# A minibinder for a Leptospira helix-turn-helix protein

The target was a DNA-binding helix-turn-helix protein from Leptospira: MNGSKLNHFLDSKGFIDEELRLPDFATDLGLTTHQASYYLNRYLNMSFTDFLQFHRINEVKNMIRINANYYLLNIALECGFNSASSFHRACVKYTGKSPRDLRQELFLNEDSSNTILQKPKIQSDS

The starting design was a minibinder of 81 residues: MLSGMTDFEIIKKATARALADRIFDLFDRALPYEEKWDKYSSKGKKSKKDKKMMKKYDKKERKLVRQYREARKALKAVRAL

Structure prediction before any mutation:
Amino acid sequence: MNGSKLNHFLDSKGFIDEELRLPDFATDLGLTTHQASYYLNRYLNMSFTDFLQFHRINEVKNMIRINANYYLLNIALECGFNSASSFHRACVKYTGKSPRDLRQELFLNEDSSNTILQKPKIQSDS
Amino acid sequence: MLSGMTDFEIIKKATARALADRIFDLFDRALPYEEKWDKYSSKGKKSKKDKKMMKKYDKKERKLVRQYREARKALKAVRAL
């Protein structure tokens, strides 16, 4: 098994690619599609969809902590989600809270919640 | 900008700016649908009509997000020319 390739995929945040499919993930690990699916189920007890959503939601939490003033839509799109429904469903599954409730909980560990929300940054992509 | 720009560079820069403007417009158009969906999703008991509206907002959001993704890919490609 290529643990260093999995660590590289995670460190490079490969999971935020909204077009990532199991064969692409398998290629990144140097595995066949079947081998990648087997690895996730055997060693992580996860489907590919669960694996992506788990890591995407962890990144959502990181983005909220760092960029508390982003719109939830901005956070969802940056983390690889393509709809409110899929984002909400994953967030509840892995945190027990809606995205709105999760952000409010993380803000209660700070102070003010009256920050003007930010839209996506395009110039930083260059 | 310096007066040495080629026609290609002028067109490339204008195209990139138009794509950036389109990306912001698509985000702005998608945002109300996400917010409406979220507002309905936070209701305790949802009627059949509420669920139908949520599906409608989700579908409209997804269409705009697809266009947003395409525009971002196009901008990245133009900048790489």

All structures and binding outcomes described here came from computation, and none was measured.

Two binder helices faced the site. On helix 1, F27 and L31 lay against the target's Y71 and L73, and W37 met its A84, S85 and H88. Helix 2 ran past the target's L77 and N82 to S85, and formed salt bridges with its E18, E19 and E78. Each candidate carried a few swaps and was compared with the template, the best design up to that point.

## Helix 1 along the target's L73 and H88

The first candidate combined D25→N, W37→Y and S41→A. D25 had no stable partner, W37 rested on the target's A84, S85 and H88, and S41 grazed H88. Predicted affinity rose far above that of the start, and this candidate became the template.

Y37 kept the tryptophan's partners, A41 settled against the target's H88, and N25 remained uninvolved. A smaller ring and a nonpolar alanine may have fitted better around H88, though no swap was tested alone.

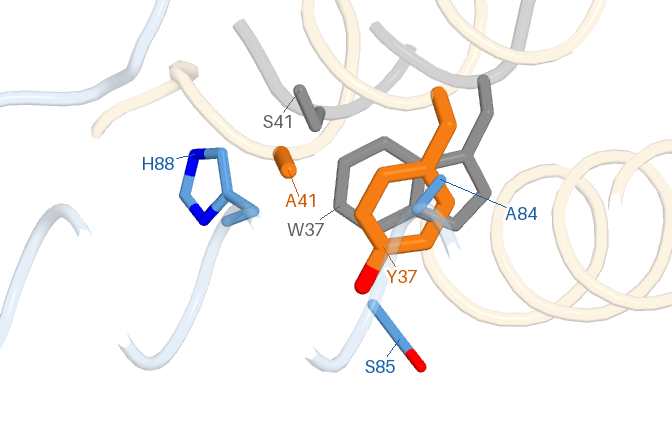
W37→Y and S41→A, with old side chains in gray, new ones in orange and the target's A84, S85 and H88 in blue. Here and below, any dashes link polar atoms that lie close in one sampled model; the text goes by what most predictions agree on, which may be fewer bonds.

Next came E34→I, D38→S and, on helix 2, V65→M. On the target, E34 touched L73, D38 formed a salt bridge with R100, and V65 met L77 and N82. The computed effect on binding was strongly unfavorable, so the template stayed.

No reliable placement of the binder emerged. Losing the salt bridge or crowding the interface with methionine were possible causes.

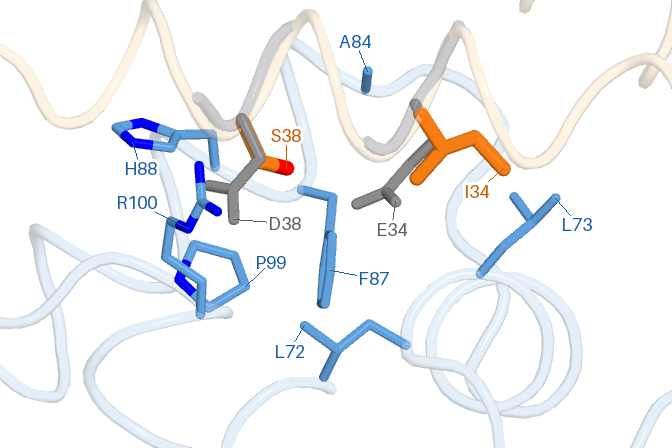
D38→S and E34→I, overlaid on the template's pose near the target's L73, H88 and R100.

E34→A and D38→W replaced the same two acidic residues, which lay against the target's L73 and R100, respectively. Predicted affinity increased, and both swaps entered the template.

A34 still touched the target's L73. W38 gave up the salt bridge but spread across the target's L72, L73, A84, F87, H88 and P99, and hydrogen-bonded to the A84 backbone. Covering this largely nonpolar patch probably helped, and alanine may have left room for the ring, but the two contributions were not separated.

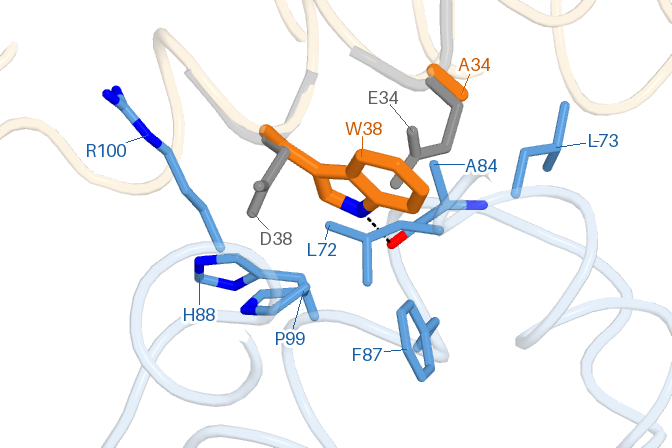
D38→W and E34→A among the target's L72, L73, A84, F87, H88 and P99.

## Around the target's K119 and I122

A20→G and F24→I changed two helix 1 residues that leaned on the target's I122. Grafting them onto the template left its modelled grip about the same, and they were not kept.

I24 still met the target's I122, while G20 only brushed it. This contact apparently did not require an aromatic ring.

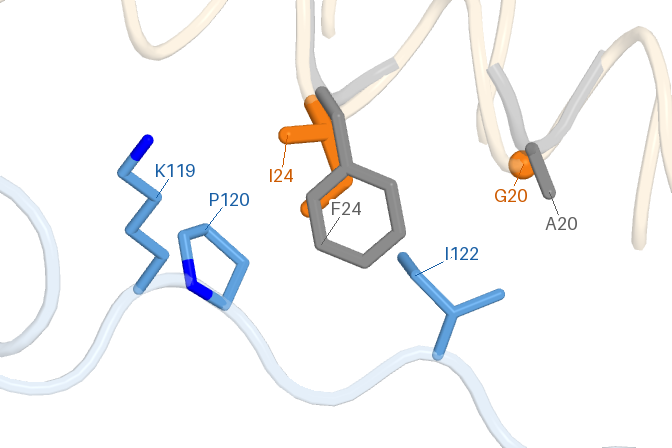
F24→I and A20→G beside the target's K119, P120 and I122.

Another candidate joined A20→S to the helix 2 swaps R62→L and L75→F. A20 touched the target's I122, L75 skimmed it, and R62 lay on the target's S83. Predicted affinity sank below that of the template, which was retained.

Neither S20 nor F75 held a lasting contact, and L62 met the target's N82 instead of S83. Thinner packing around I122 may have contributed.

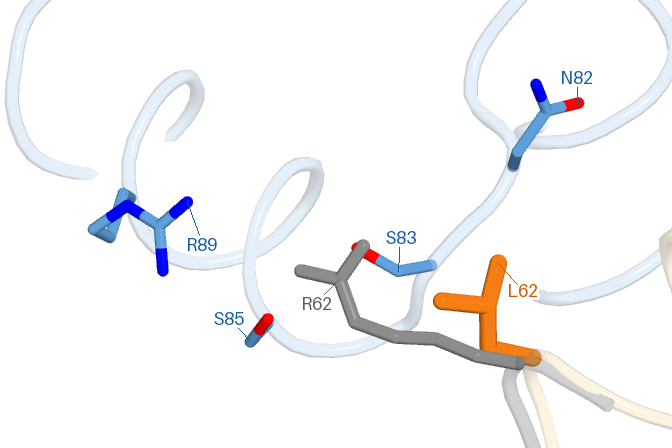
R62→L near the target's N82, S83, S85 and R89.

D28→Q, A41→Q and R79→S followed. D28 paired with the target's K119, A41 touched its H88, and R79, on helix 2, lightly met its I122, Q123 and S124. The predicted effect was strongly unfavorable, and the swaps were dropped.

Q41 gained a hydrogen bond to the target's H88, but neutral Q28 lost the salt bridge, and S79 had no regular partner. The binder's F27 also lost the target's K119 and P120, suggesting a weaker hold on that loop.

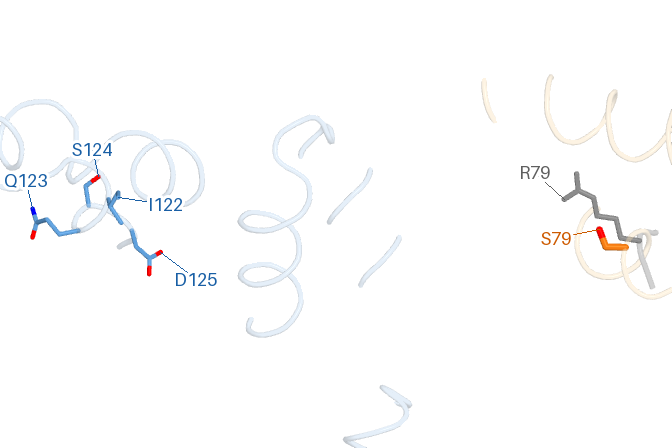
R79→S beside the target's I122, Q123, S124 and D125.

A20→L and Y37→R altered the contacts with the target's I122 and with its A84 and S85, respectively. Computed affinity decreased sharply, leaving the template in place.

The binder could not be positioned with confidence. Leucine may have been too bulky, or a flexible, charged arginine a poor substitute for the ring.

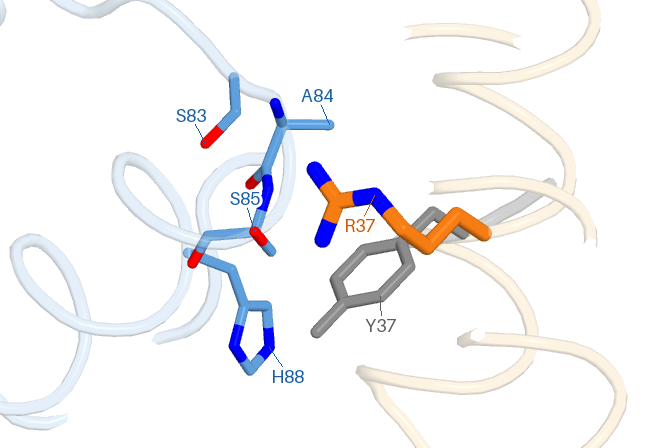
Y37→R, superimposed on the template's pose by the target's S83, A84, S85 and H88.

A20→D, F24→Y and F27→V were tried together. A20 and F24 met the target's I122, while F27 nestled among its Y71, L73, N74, L77, K119 and P120. These swaps greatly loosened the predicted grip and were discarded.

On the target, V27 reached only I122 and Y24 moved to K119, while D20 found no stable partner. Valine was probably too short to fill the space the phenyl ring had occupied.

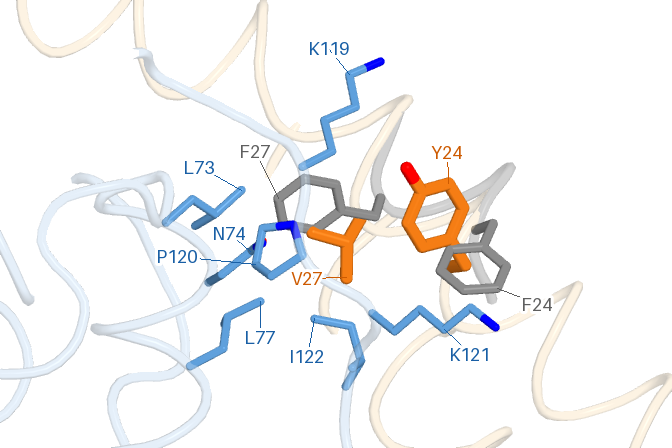
F27→V and F24→Y with the target's L73, N74, L77, K119 and I122.

## The two helices and the target's L77 to S85

On helix 2, E61→F, V65→I and R79→Y came next. E61 touched the target's S83 and A84 and hydrogen-bonded to the A84 backbone. V65 met the target's L77 and N82, and R79 grazed its I122 to S124. Expected affinity fell far below the template's, so nothing was carried forward.

The binder shifted. F61 touched the target's L73 and N82 to A84 without the hydrogen bond, I65 kept only L77, and Y79 made no lasting contact. Added bulk may have displaced the helix.

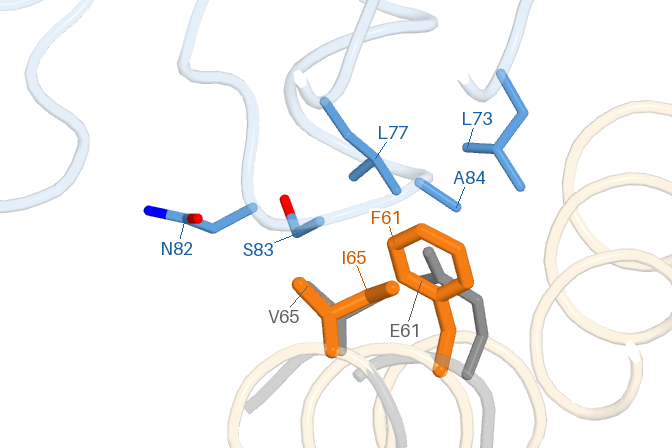
E61→F and V65→I near the target's L73, L77, N82, S83 and A84.

F27→R and R69→Y changed one residue on each helix. F27 spanned the target's surface from Y71 and L73 to K119 and P120. R69 lay on the target's E18 and L77, hydrogen-bonding to N82 and the L77 and F81 backbones. The modelled effect on binding was unfavorable, and the template stood.

R27 hydrogen-bonded to the target's N74 but retained only N74 and L77 as neighbors. Y69 kept the backbone bonds and lost the one to N82. The new polar contact probably did not repay these losses.

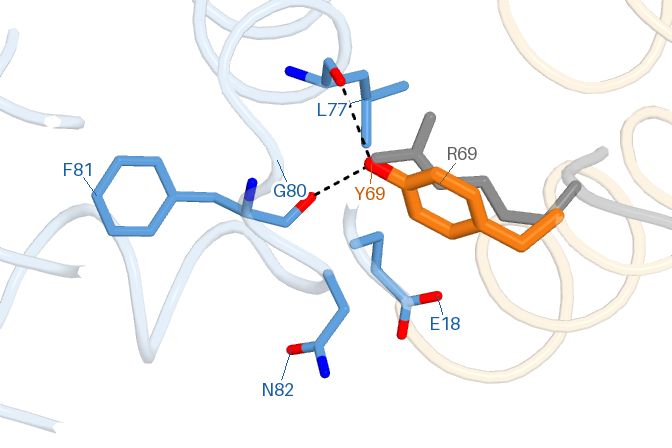
R69→Y beside the target's E18, L77, F81 and N82.

A20→T, D28→E and Y37→H affected residues that met the target's I122, its K119, and its A84 and S85, respectively. Predicted affinity decreased greatly, and the candidate was set aside.

E28 preserved the salt bridge, H37 kept tyrosine's partners, and T20 still brushed the target's I122. Such small contact changes did not explain the drop.

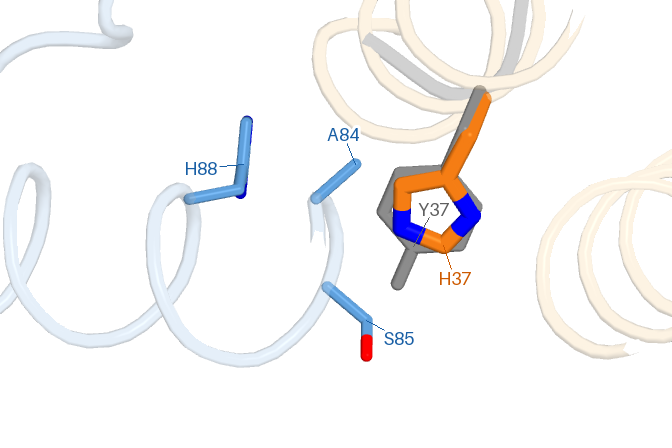
Y37→H with the target's A84, S85 and H88.

Y37→F, E61→N and R69→Y were then combined. On the target, Y37 touched A84 and S85, E61 met S83 and A84, and R69 bonded to L77, F81 and N82. Grafting these swaps loosened the computed grip, so the template was kept.

F37 added contact with the target's H88. N61 kept its bond to the A84 backbone but lost its packing, and Y69 again lacked the N82 bond. Either loss, or removal of the hydroxyl at binder position 37, could have mattered.

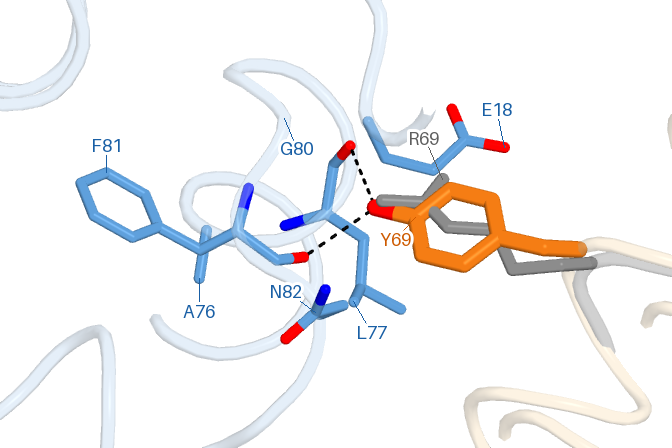
R69→Y among the target's E18, A76, L77, F81 and N82.

## The target's Y71 to L73, H88 and the flanking loop

W38→E was paired with L75→W. W38 covered the target's patch around L72, F87 and P99, whereas L75 only skimmed its I122. Predicted affinity dropped far below the template's, and neither swap was adopted.

No dependable pose was found. Replacing a broad ring with a charge on a nonpolar surface was a plausible cause, although W75 could also have interfered.

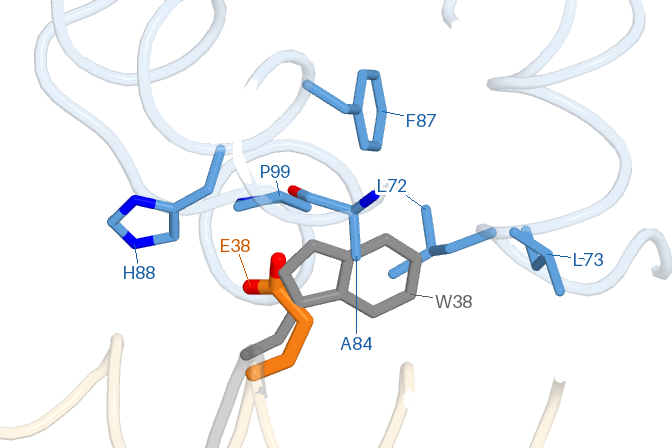
W38→E, overlaid on the template's pose among the target's L72, L73, F87, H88 and P99.

L31→W, Y37→N and A41→H all lay on helix 1. L31 touched the target's Y71 and L73, Y37 its A84 and S85, and A41 its H88. The expected effect on binding was strongly unfavorable, and the template remained.

The binder's placement was too uncertain to assign contacts. Larger residues at 31 and 41 may have crowded the interface, while N37 offered less packing surface.

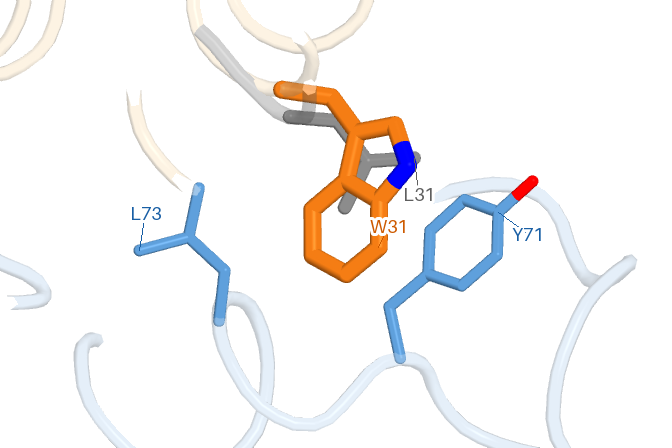
L31→W beside the target's Y71 and L73.

Another candidate carried A20→V, F27→I and R62→A. A20 met the target's I122, F27 lay between its L77 region and K119 loop, and R62 touched its S83. Modelled affinity decreased steeply, and the swaps were rejected.

V20 reached the target's I122 and S124, but I27 merely grazed N74 and L77, and A62 lost contact. As with valine at binder position 27, being hydrophobic seemed insufficient without the ring's reach.

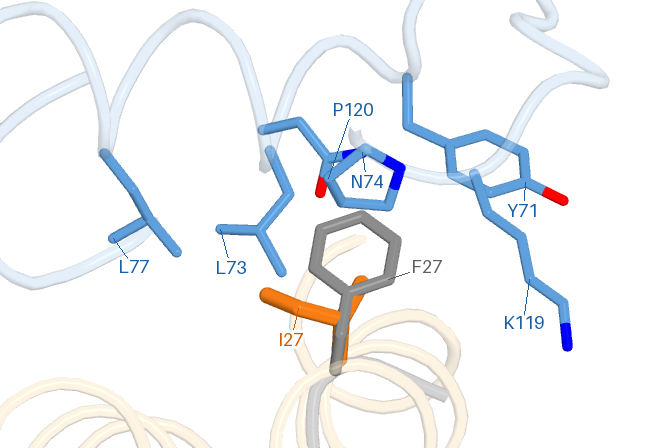
F27→I among the target's Y71, L73, N74, L77, K119 and P120.

Y37→S and S42→H on helix 1 accompanied R72→H on helix 2. Y37 rested on the target's A84 and S85, S42 brushed its H88 and S98, and R72 hydrogen-bonded to its K121 backbone. The predicted grip loosened greatly, so the template was unchanged.

No trustworthy arrangement emerged. Serine may have offered too little surface at 37, and histidine may have lacked arginine's reach at 72.

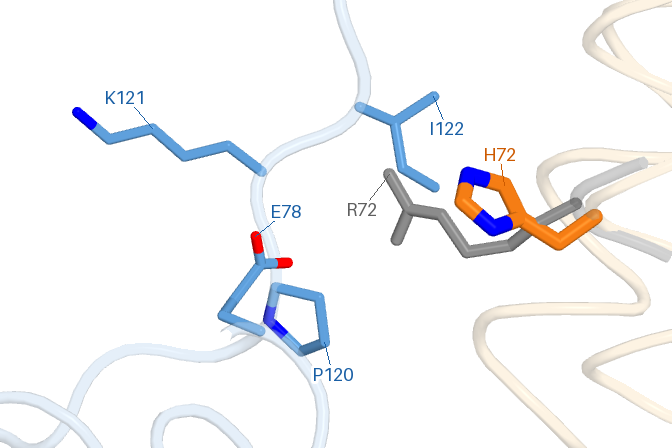
R72→H, placed on the template's pose near the target's E78, P120, K121 and I122.

W38→L, R62→N and R72→V changed residues that met the target's F87 patch, S83 and K121 backbone, respectively. Computed affinity sank far below the template's, and the candidate was dropped.

The pose was again unresolved. Leucine probably could not cover as much surface as tryptophan, though removing two arginines confounded that reading.

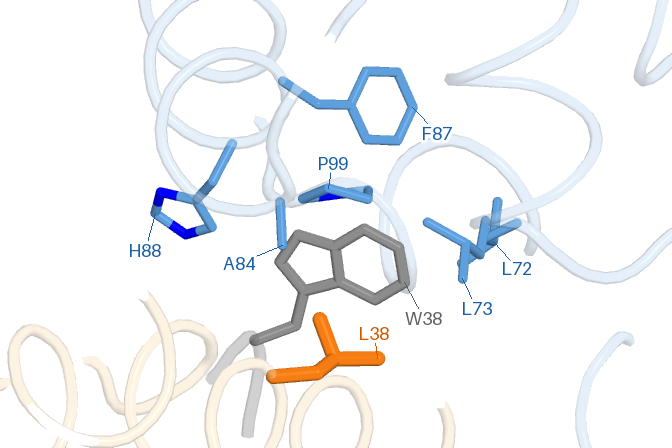
W38→L, superimposed on the template's pose by the target's L72, A84, F87, H88 and P99.

W38→V and L75→V shortened the residue covering the target's F87 patch and one that grazed its I122. The predicted effect on binding was strongly unfavorable, and the template held.

V38 made only glancing contact with the target's A84 and H88, and V75 had no stable partner. Since L75 had touched so little, losing tryptophan's packing and hydrogen bond was the likelier cause.

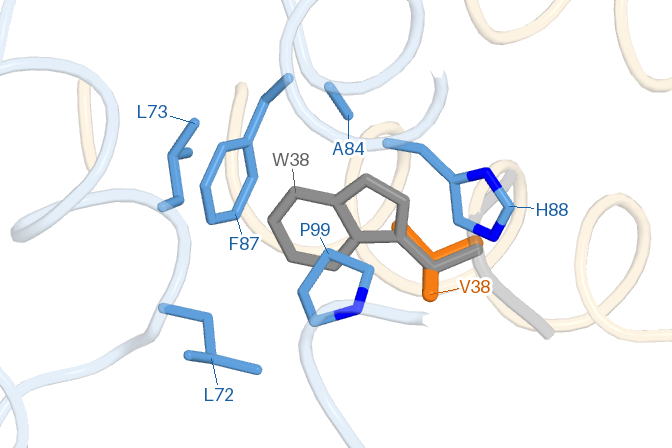
W38→V with the target's L72, L73, A84, F87, H88 and P99.

## The whole interface

The best design was the third candidate, carrying D25→N, E34→A, W37→Y, D38→W and S41→A. It was predicted to bind far better than the start, with a confidently modelled interface.

Its sequence was: MLSGMTDFEIIKKATARALADRIFNLFDRALPYAEKYWKYASKGKKSKKDKKMMKKYDKKERKLVRQYREARKALKAVRAL

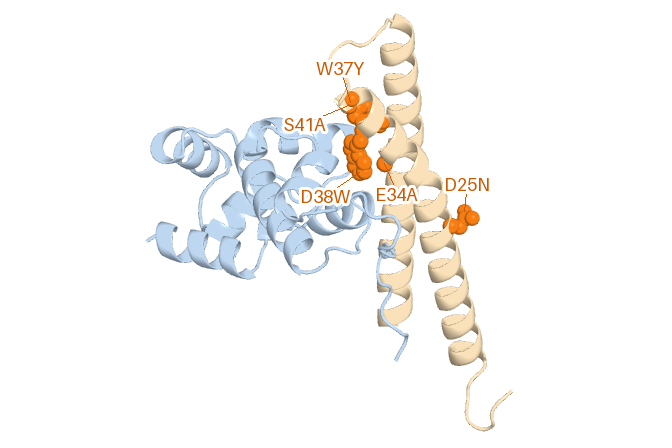
The final complex, with the target in pale blue, the binder in pale orange and side chains that differ from the start as orange spheres.

The predictions favored two large aromatic anchors on binder helix 1. W38 covered the target's patch around L72, F87 and P99 while bonding to the A84 backbone, and F27 bridged the target's Y71 to L77 surface and its K119 loop. Around them, the favored binder had leucine at 31, tyrosine at 37, small alanines at 34 and 41, and an aspartate at 28 paired with the target's K119. Binder positions 20, 23 and 24 offered nonpolar contact to the target's I122, and glycine at 20 with isoleucine at 24 was tolerated.

On helix 2, the predictions favored a compact V65 among long polar side chains: E61 bonding to the target's A84 backbone, R69 to its L77, F81 and N82, and R72 to its K121 backbone.

Because swaps always came in groups, these preferences remained inferences. The predictions argued against smaller or charged residues at binder positions 27 and 38, replacing Y37, adding bulk at 31, 41, 61 or 65, and giving up the hydrogen bonds of helix 2.